# Redesigning a minibinder against a nuclear transport factor 2 family protein

The surface covered by this 89-residue minibinder consists of an exposed β-strand edge, the sheet face beside it and the neighbouring loops. It belongs to the target, a nuclear transport factor 2 family protein from Chitinophagaceae.

Target sequence: MNKFLLILFYSFISCASLAQSGVNEYKKMIDSAIIMQPAQLEGNVYLIDQNNQPYILESDKSEQKFKSISIEAKENRKLIKRGIRVWKILPVLVKNQLLITIVDFYVSYRRKNYSFLNGGGAKIKFEYSCEENQWVLIESNWSGI

Starting binder: QKIDVTLTIEDEDGTTWTFKARTDLESLLDAIKDFIAAFSSDLDLEELVEKLSENLTDSEIVELVEEILKAKSSSSKSKIKRISFKVRD

Here is the predicted structure of the unmutated complex.
Amino acid sequence: MNKFLLILFYSFISCASLAQSGVNEYKKMIDSAIIMQPAQLEGNVYLIDQNNQPYILESDKSEQKFKSISIEAKENRKLIKRGIRVWKILPVLVKNQLLITIVDFYVSYRRKNYSFLNGGGAKIKFEYSCEENQWVLIESNWSGI
Amino acid sequence: QKIDVTLTIEDEDGTTWTFKARTDLESLLDAIKDFIAAFSSDLDLEELVEKLSENLTDSEIVELVEEILKAKSSSSKSKIKRISFKVRD
């Protein structure tokens, strides 16, 4: 992880700006959580949100090639048929902590069946500190299954 | 030792969704949470708990129910025709 990028990210988030762009700040933290994961796969990783809709990554500074997909769209079944690597992005905000779970799946499609093979994933935690007037990364853990 | 865990869900139009993990028994709850997270529709909580309870302790079931309630989406319209859950050692 490039520490300079983390410093810039934290500098951009302040208590004075939270009411102005709270949704944008959460999006940037989620994107940061995705791109900070070590590049461990060749090829594309397809990003989906909690509703299996495309997750759009707005910054692509990672060594990993990211794309997005709607898993449930029938026109994507041809692509999914050969198998694709999917990260499902699950952000949860509880009080002043943003918990981001990334579930790593290998997804394939055959004969009206979607198969999701679990490969593990990541848990990332940010906590807002009013004393420091910024969100602070307090945990990031990738584990296999 | 490793076990194979499979959850299969069939929706009303006949499309099936199969979620698989090879894990150990201590990680079974986490694998199930990942399956639930991968399926974005509202699940029949009572049926799911009934199917899973044979392989989980009471405290694990409570934790699972809490996770489902946190993840529940009010806007989901997926309808489930059948649920099947298997654990093999």

The binder's second strand extends the target's sheet, with T16, T18 and K20 forming backbone hydrogen bonds along target K112, Y114, F116 and N118. The binder's first helix and the following loop meet target N51, N52, K88, V103 and F105.

All structures and changes in binding described here are computed predictions, not laboratory measurements. Each variant is made from, and compared with, the best design so far, called the parent.

## 1. A38Q

Binder A38, just past the first helix, rests against target F105 and hydrogen-bonds through its backbone to N52 and K88. With glutamine, predicted binding is essentially unchanged. Q38 bonds to target N52 but loses the other contacts, while binder F19 shifts from target F116 to F105 and N118. These changes may cancel, and the parent stays.

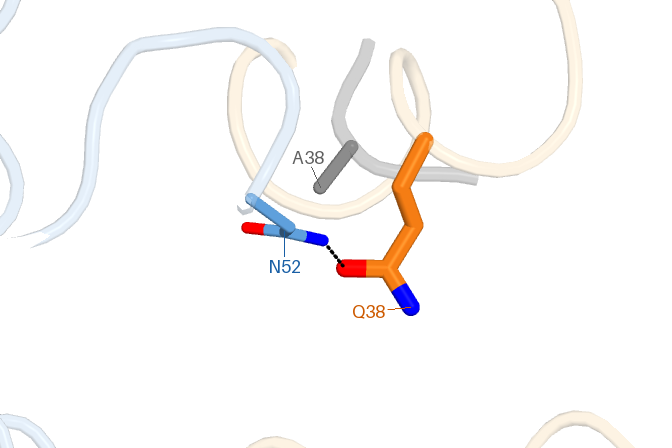
A38Q beside target N52, with the old binder overlaid on the new pose, the old side chain gray, the new one orange and target residues blue. The close-ups each come from a single predicted structure, whose polar contacts are dashed; the text follows the consensus of the predictions, so the two can differ.

## 2. K2E and T15I

Binder K2 lies in a loop without lasting target contact, and T15, on the second strand, leans on target Y114. The variant ranks level with the parent and is set aside. I15 reaches target K112 as well as Y114, but binder D13 loses its bond to K112 and A38 leaves F105, possibly offsetting the added packing.

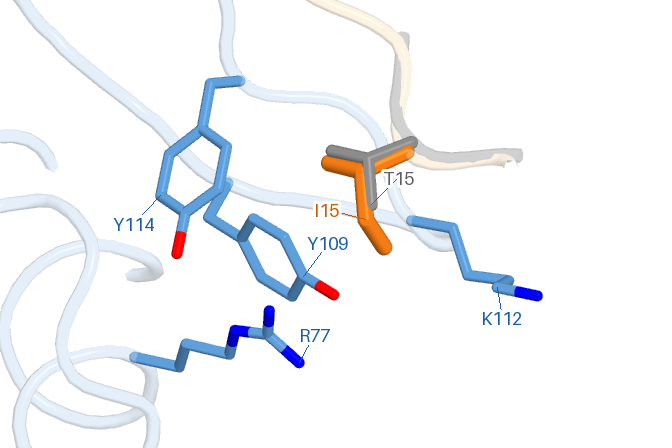
T15I with target R77, Y109, K112 and Y114.

## 3. T15S

This edit removes a methyl group from the binder threonine lying against target Y114. The result is a predicted loss. S15 only grazes target K112, and binder T16 loses its side-chain bond to the K112 backbone. Since isoleucine is tolerated, a β-branched residue probably helps by covering the tyrosine and favoring an extended strand.

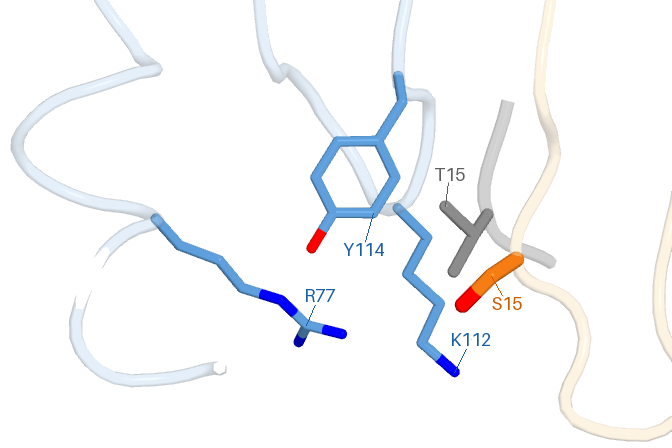
T15S with target R77, K112 and Y114.

## 4. T16Y

Binder T16 pairs with the backbone of target K112 and Y114 and makes further hydrogen bonds to K112 and N113. Tyrosine leaves the ranking about the same and is not kept. Y16 preserves the pairing and lies against N113, which may compensate for losing the further bonds and the one from binder D13.

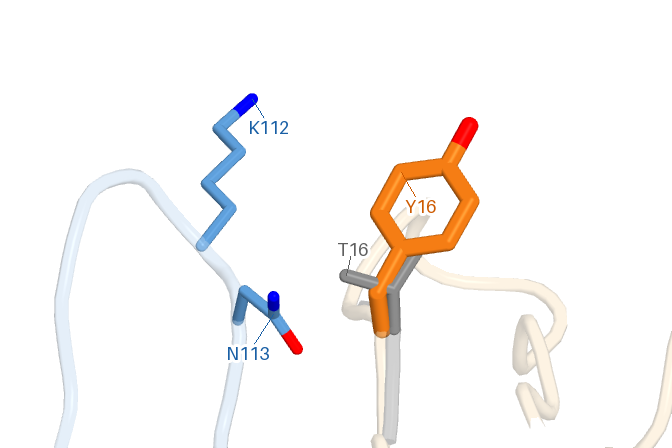
T16Y with target K112 and N113.

## 5. A21P

Binder A21 follows the paired stretch of the second strand and just brushes target N118. Predicted binding is far weaker with proline, and the binder can no longer be placed reliably. Proline lacks an amide hydrogen and restricts the backbone, so distortion of the strand is plausible, though there are no dependable contacts to confirm it.

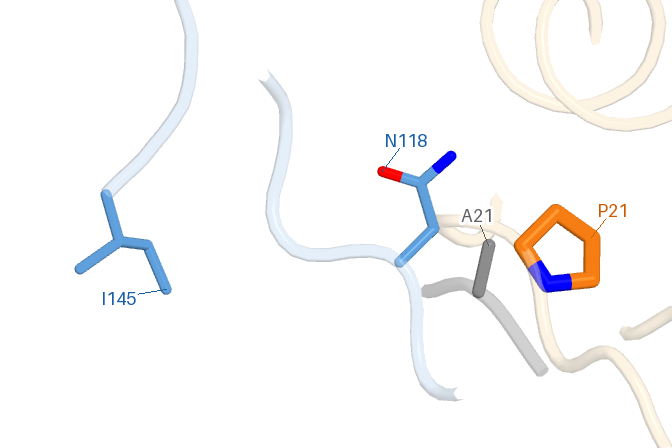
A21P with target N118 and I145.

## 6. T18V and F19W

On the same strand, binder T18 pairs with target Y114 and F116 and bonds to N113, while F19 sits against F116. Together these edits rank lower. V18 keeps the pairing but has no hydroxyl for N113. W19 spans target F105 and F116, and binder A38 loses contact with F105. Either the missing hydrogen bond or the bulkier ring could be responsible.

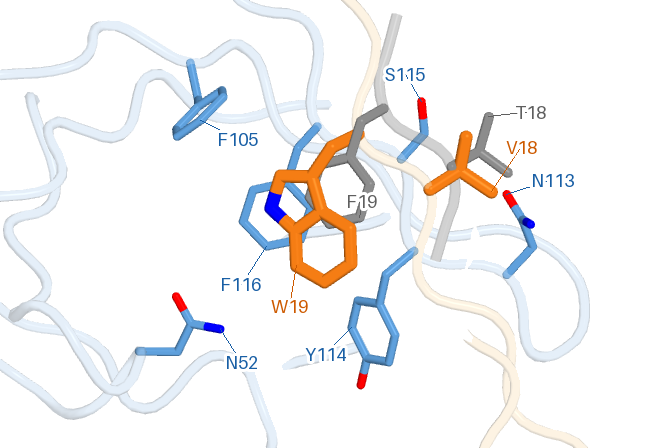
T18V and F19W with target N52, F105, N113, Y114, S115 and F116.

## 7. A21L and A38S

Binder A21 lightly touches target N118, and A38 meets N52, K88 and F105. Replacing both brings a predicted loss. L21 settles against N118, whereas S38 has only glancing contact with target Q50, N52 and K88. The added packing apparently does not pay for the change, but neither edit is isolated.

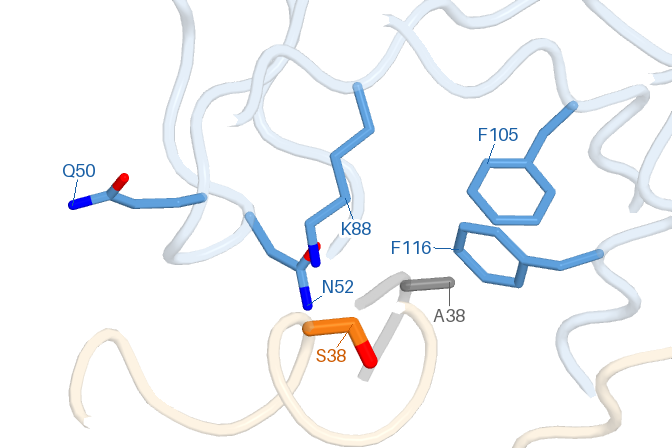
A38S with target Q50, N52, K88, F105 and F116.

## 8. A38G

Glycine removes the methyl group that binder A38 places against target F105, near its backbone bonds to N52 and K88. This variant ranks higher and becomes the parent. G38 merely skims target Q50, N51 and N52, but binder D34 gains a backbone bond to K88, and F19 moves from F116 to F105 and N118. Glycine may let the helix end settle differently. The F19 shift alone is an unlikely explanation, since it also accompanies A38Q.

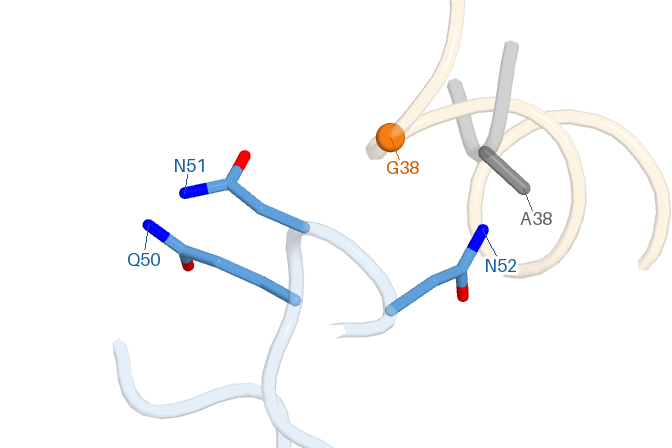
A38G with target Q50, N51 and N52, the old binder overlaid on the new pose.

## 9. W17Y and F35M

Binder strand residue W17 covers target I71, E72, Y114 and F116. In the first helix, F35 contacts target F105 and F116 and bonds through its backbone to K88. Predicted binding hardly moves, and the parent is retained. Y17 reaches only E72 and Y114, and M35 scarcely meets K88. New contacts, including binder F19 with target F116 and binder A21 with target N118, may make up the difference.

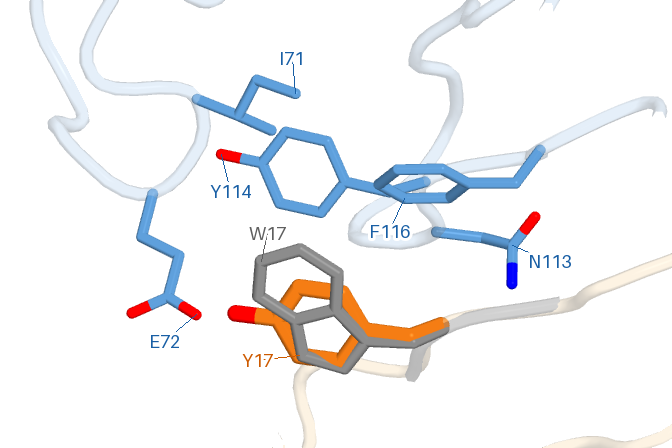
W17Y with target I71, E72, N113, Y114 and F116.

## 10. A37Y

At the end of the first helix, binder A37 makes faint contact with target Q50, K88 and L90. Tyrosine yields no appreciable predicted gain or loss and is dropped. Its ring lies against Q50 and L90, suggesting that there is room here but little reward for filling it.

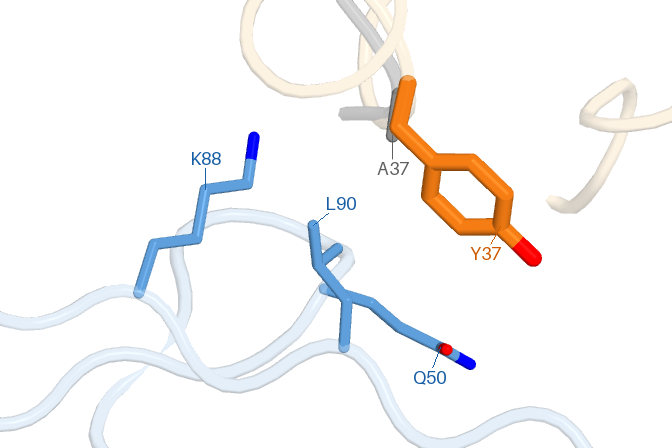
A37Y with target Q50, K88 and L90.

## 11. A37V

The same binder alanine, near target Q50, K88 and L90, becomes a β-branched valine. The variant ranks alongside the parent, which stays. V37 contacts Q50 and forms a backbone bond to K88, so closer contact again appears insufficient.

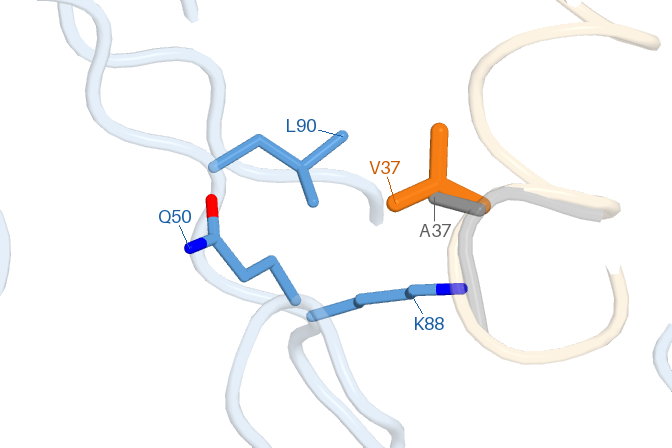
A37V with target Q50, K88 and L90.

## 12. A37L and D42T

Binder A37 borders target Q50, K88 and L90, while loop residue D42 has no persistent target partner. Predicted binding is stronger, and both edits are carried forward. L37 only brushes target Q50 and N51, and T42 remains unengaged, so the contacts do not explain the gain. Either edit might act on the binder's own helix and loop.

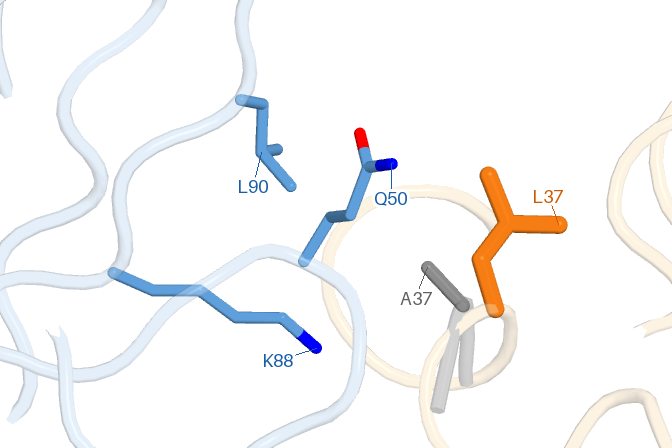
A37L with target Q50, K88 and L90.

## 13. T18Q and A21P

Binder T18 bonds to target N113 while pairing with Y114 and F116, and A21 grazes N118. The combination ranks lower. Q18 retains the pairing but loses the N113 bond, as valine does. P21 stays near N118, and binder F19, R22 and F35 gain contacts with target F116, N118 and F105, respectively. Proline therefore need not abolish the pose, though strand strain, the lost bond or both may account for the loss.

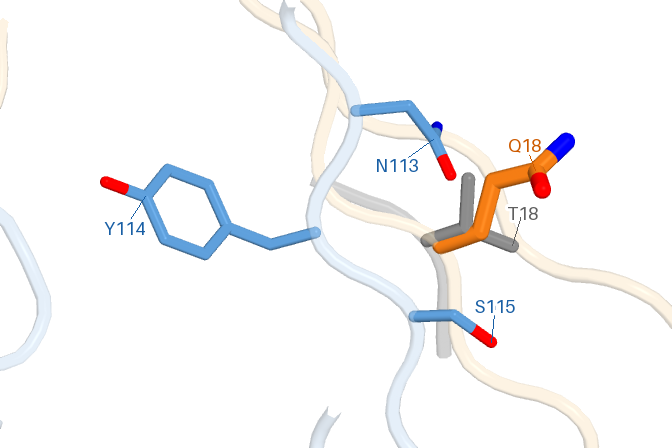
T18Q with target N113, Y114 and S115.

## 14. G38P

Binder G38 skims target Q50, N51, N52 and K88 from its loop. Proline gives a predicted gain and enters the parent. Its ring nestles against N51 and N52, although binder F35 loses its backbone bond to K88. Both glycine and proline have unusual backbone preferences, so their successive gains suggest that loop shape matters here, with proline adding rigidity and packing.

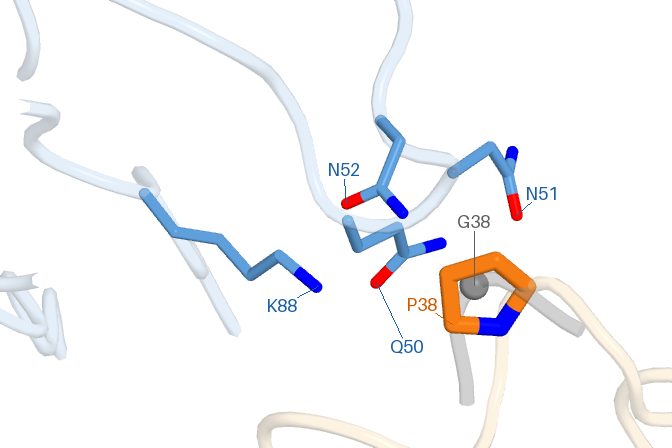
G38P with target Q50, N51, N52 and K88.

## 15. S41G

Binder S41, further along that loop, makes no sustained contact with the target. With glycine, predicted binding is weaker. G41 is equally unengaged, but the salt bridge between binder K77 and target E72 disappears. The effect seems indirect, perhaps arising from a looser loop.

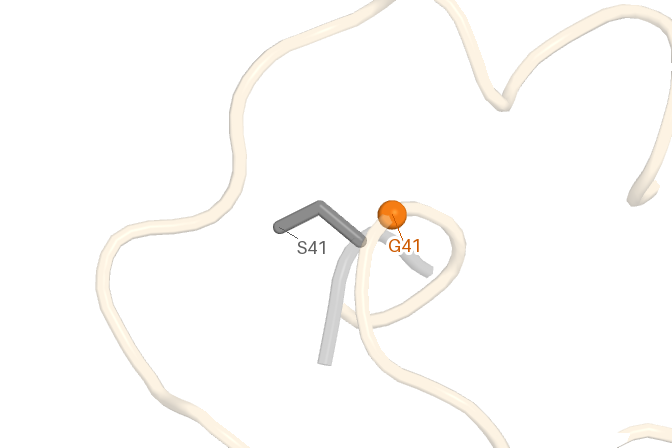
S41G, with no target residue close enough to be drawn.

## 16. L29Q and D34N

Both edits fall in the binder's first helix, where L29 has no stable target contact and D34 touches target L90 and V103 and bonds through its backbone to K88. The variant ranks higher and becomes the parent. Its contacts are unchanged and offer no explanation. Removing a charge beside nonpolar L90 and V103 may ease burial, but Q29 could also contribute.

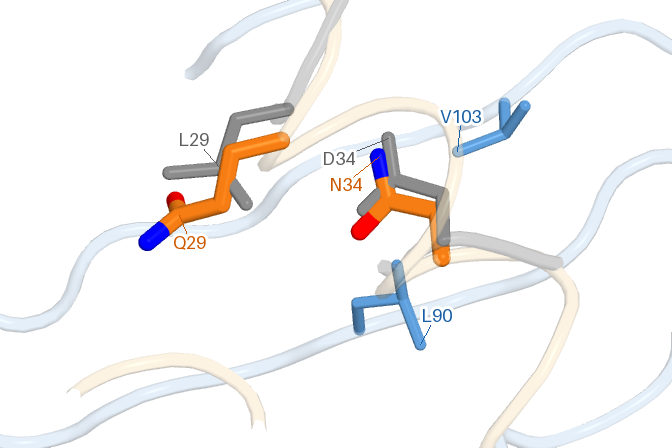
D34N and L29Q with target L90 and V103.

## 17. K20S and V65A

Binder K20 pairs with the backbone of target F116 and N118, while V65, in the third helix, has no regular target contact. A large predicted loss follows. S20 nevertheless keeps the pairing and touches target L117, and binder W17 gains contact with I71, so the interface contacts do not account for it. Shortening V65 may weaken the binder's fold, or serine may support the strand less well.

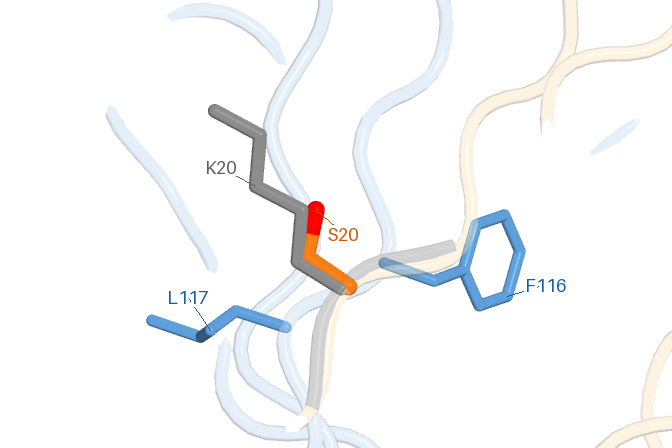
K20S with target F116 and L117.

## The final design

The best design is variant 16, which ranks far higher than the start and has a confidently predicted interface. It carries L29Q, D34N, A37L, D42T and, by way of glycine, A38P.

Final binder: QKIDVTLTIEDEDGTTWTFKARTDLESLQDAIKNFILPFSSTLDLEELVEKLSENLTDSEIVELVEEILKAKSSSSKSKIKRISFKVRD

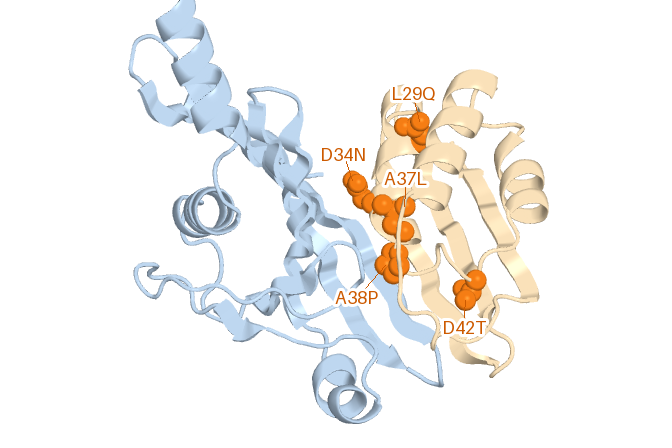
The final complex, with the target pale blue, the binder pale orange and side chains that differ from the start as orange spheres.

## What this target wants from a binder

The predictions favor a regular strand whose positions 16, 18 and 20 pair with the target edge from K112 to N118. Binder position 15 suits a β-branched side chain against target Y114, and position 18 appears to prefer threonine, whose hydroxyl reaches N113. Position 16 accepts threonine or tyrosine. Binder W17, F19 and F35 cover the aromatic patch of target F105, Y114 and F116, although tyrosine at 17 with methionine at 35 is tolerated.

Around the end of the first helix, the predictions favor proline at 38 against target N51 and N52. They also favor neutral N34 beside target L90 and V103 together with Q29, and L37 together with T42, each supported only as a pair. Extra contact from position 37 alone brings no predicted benefit.

The predictions argue against serine at 15, proline in the strand at 21 and glycine at 41, which coincides with losing the bridge from binder K77 to target E72. They also strongly disfavor shortening binder K20 and V65 together, even though the strand pairing survives.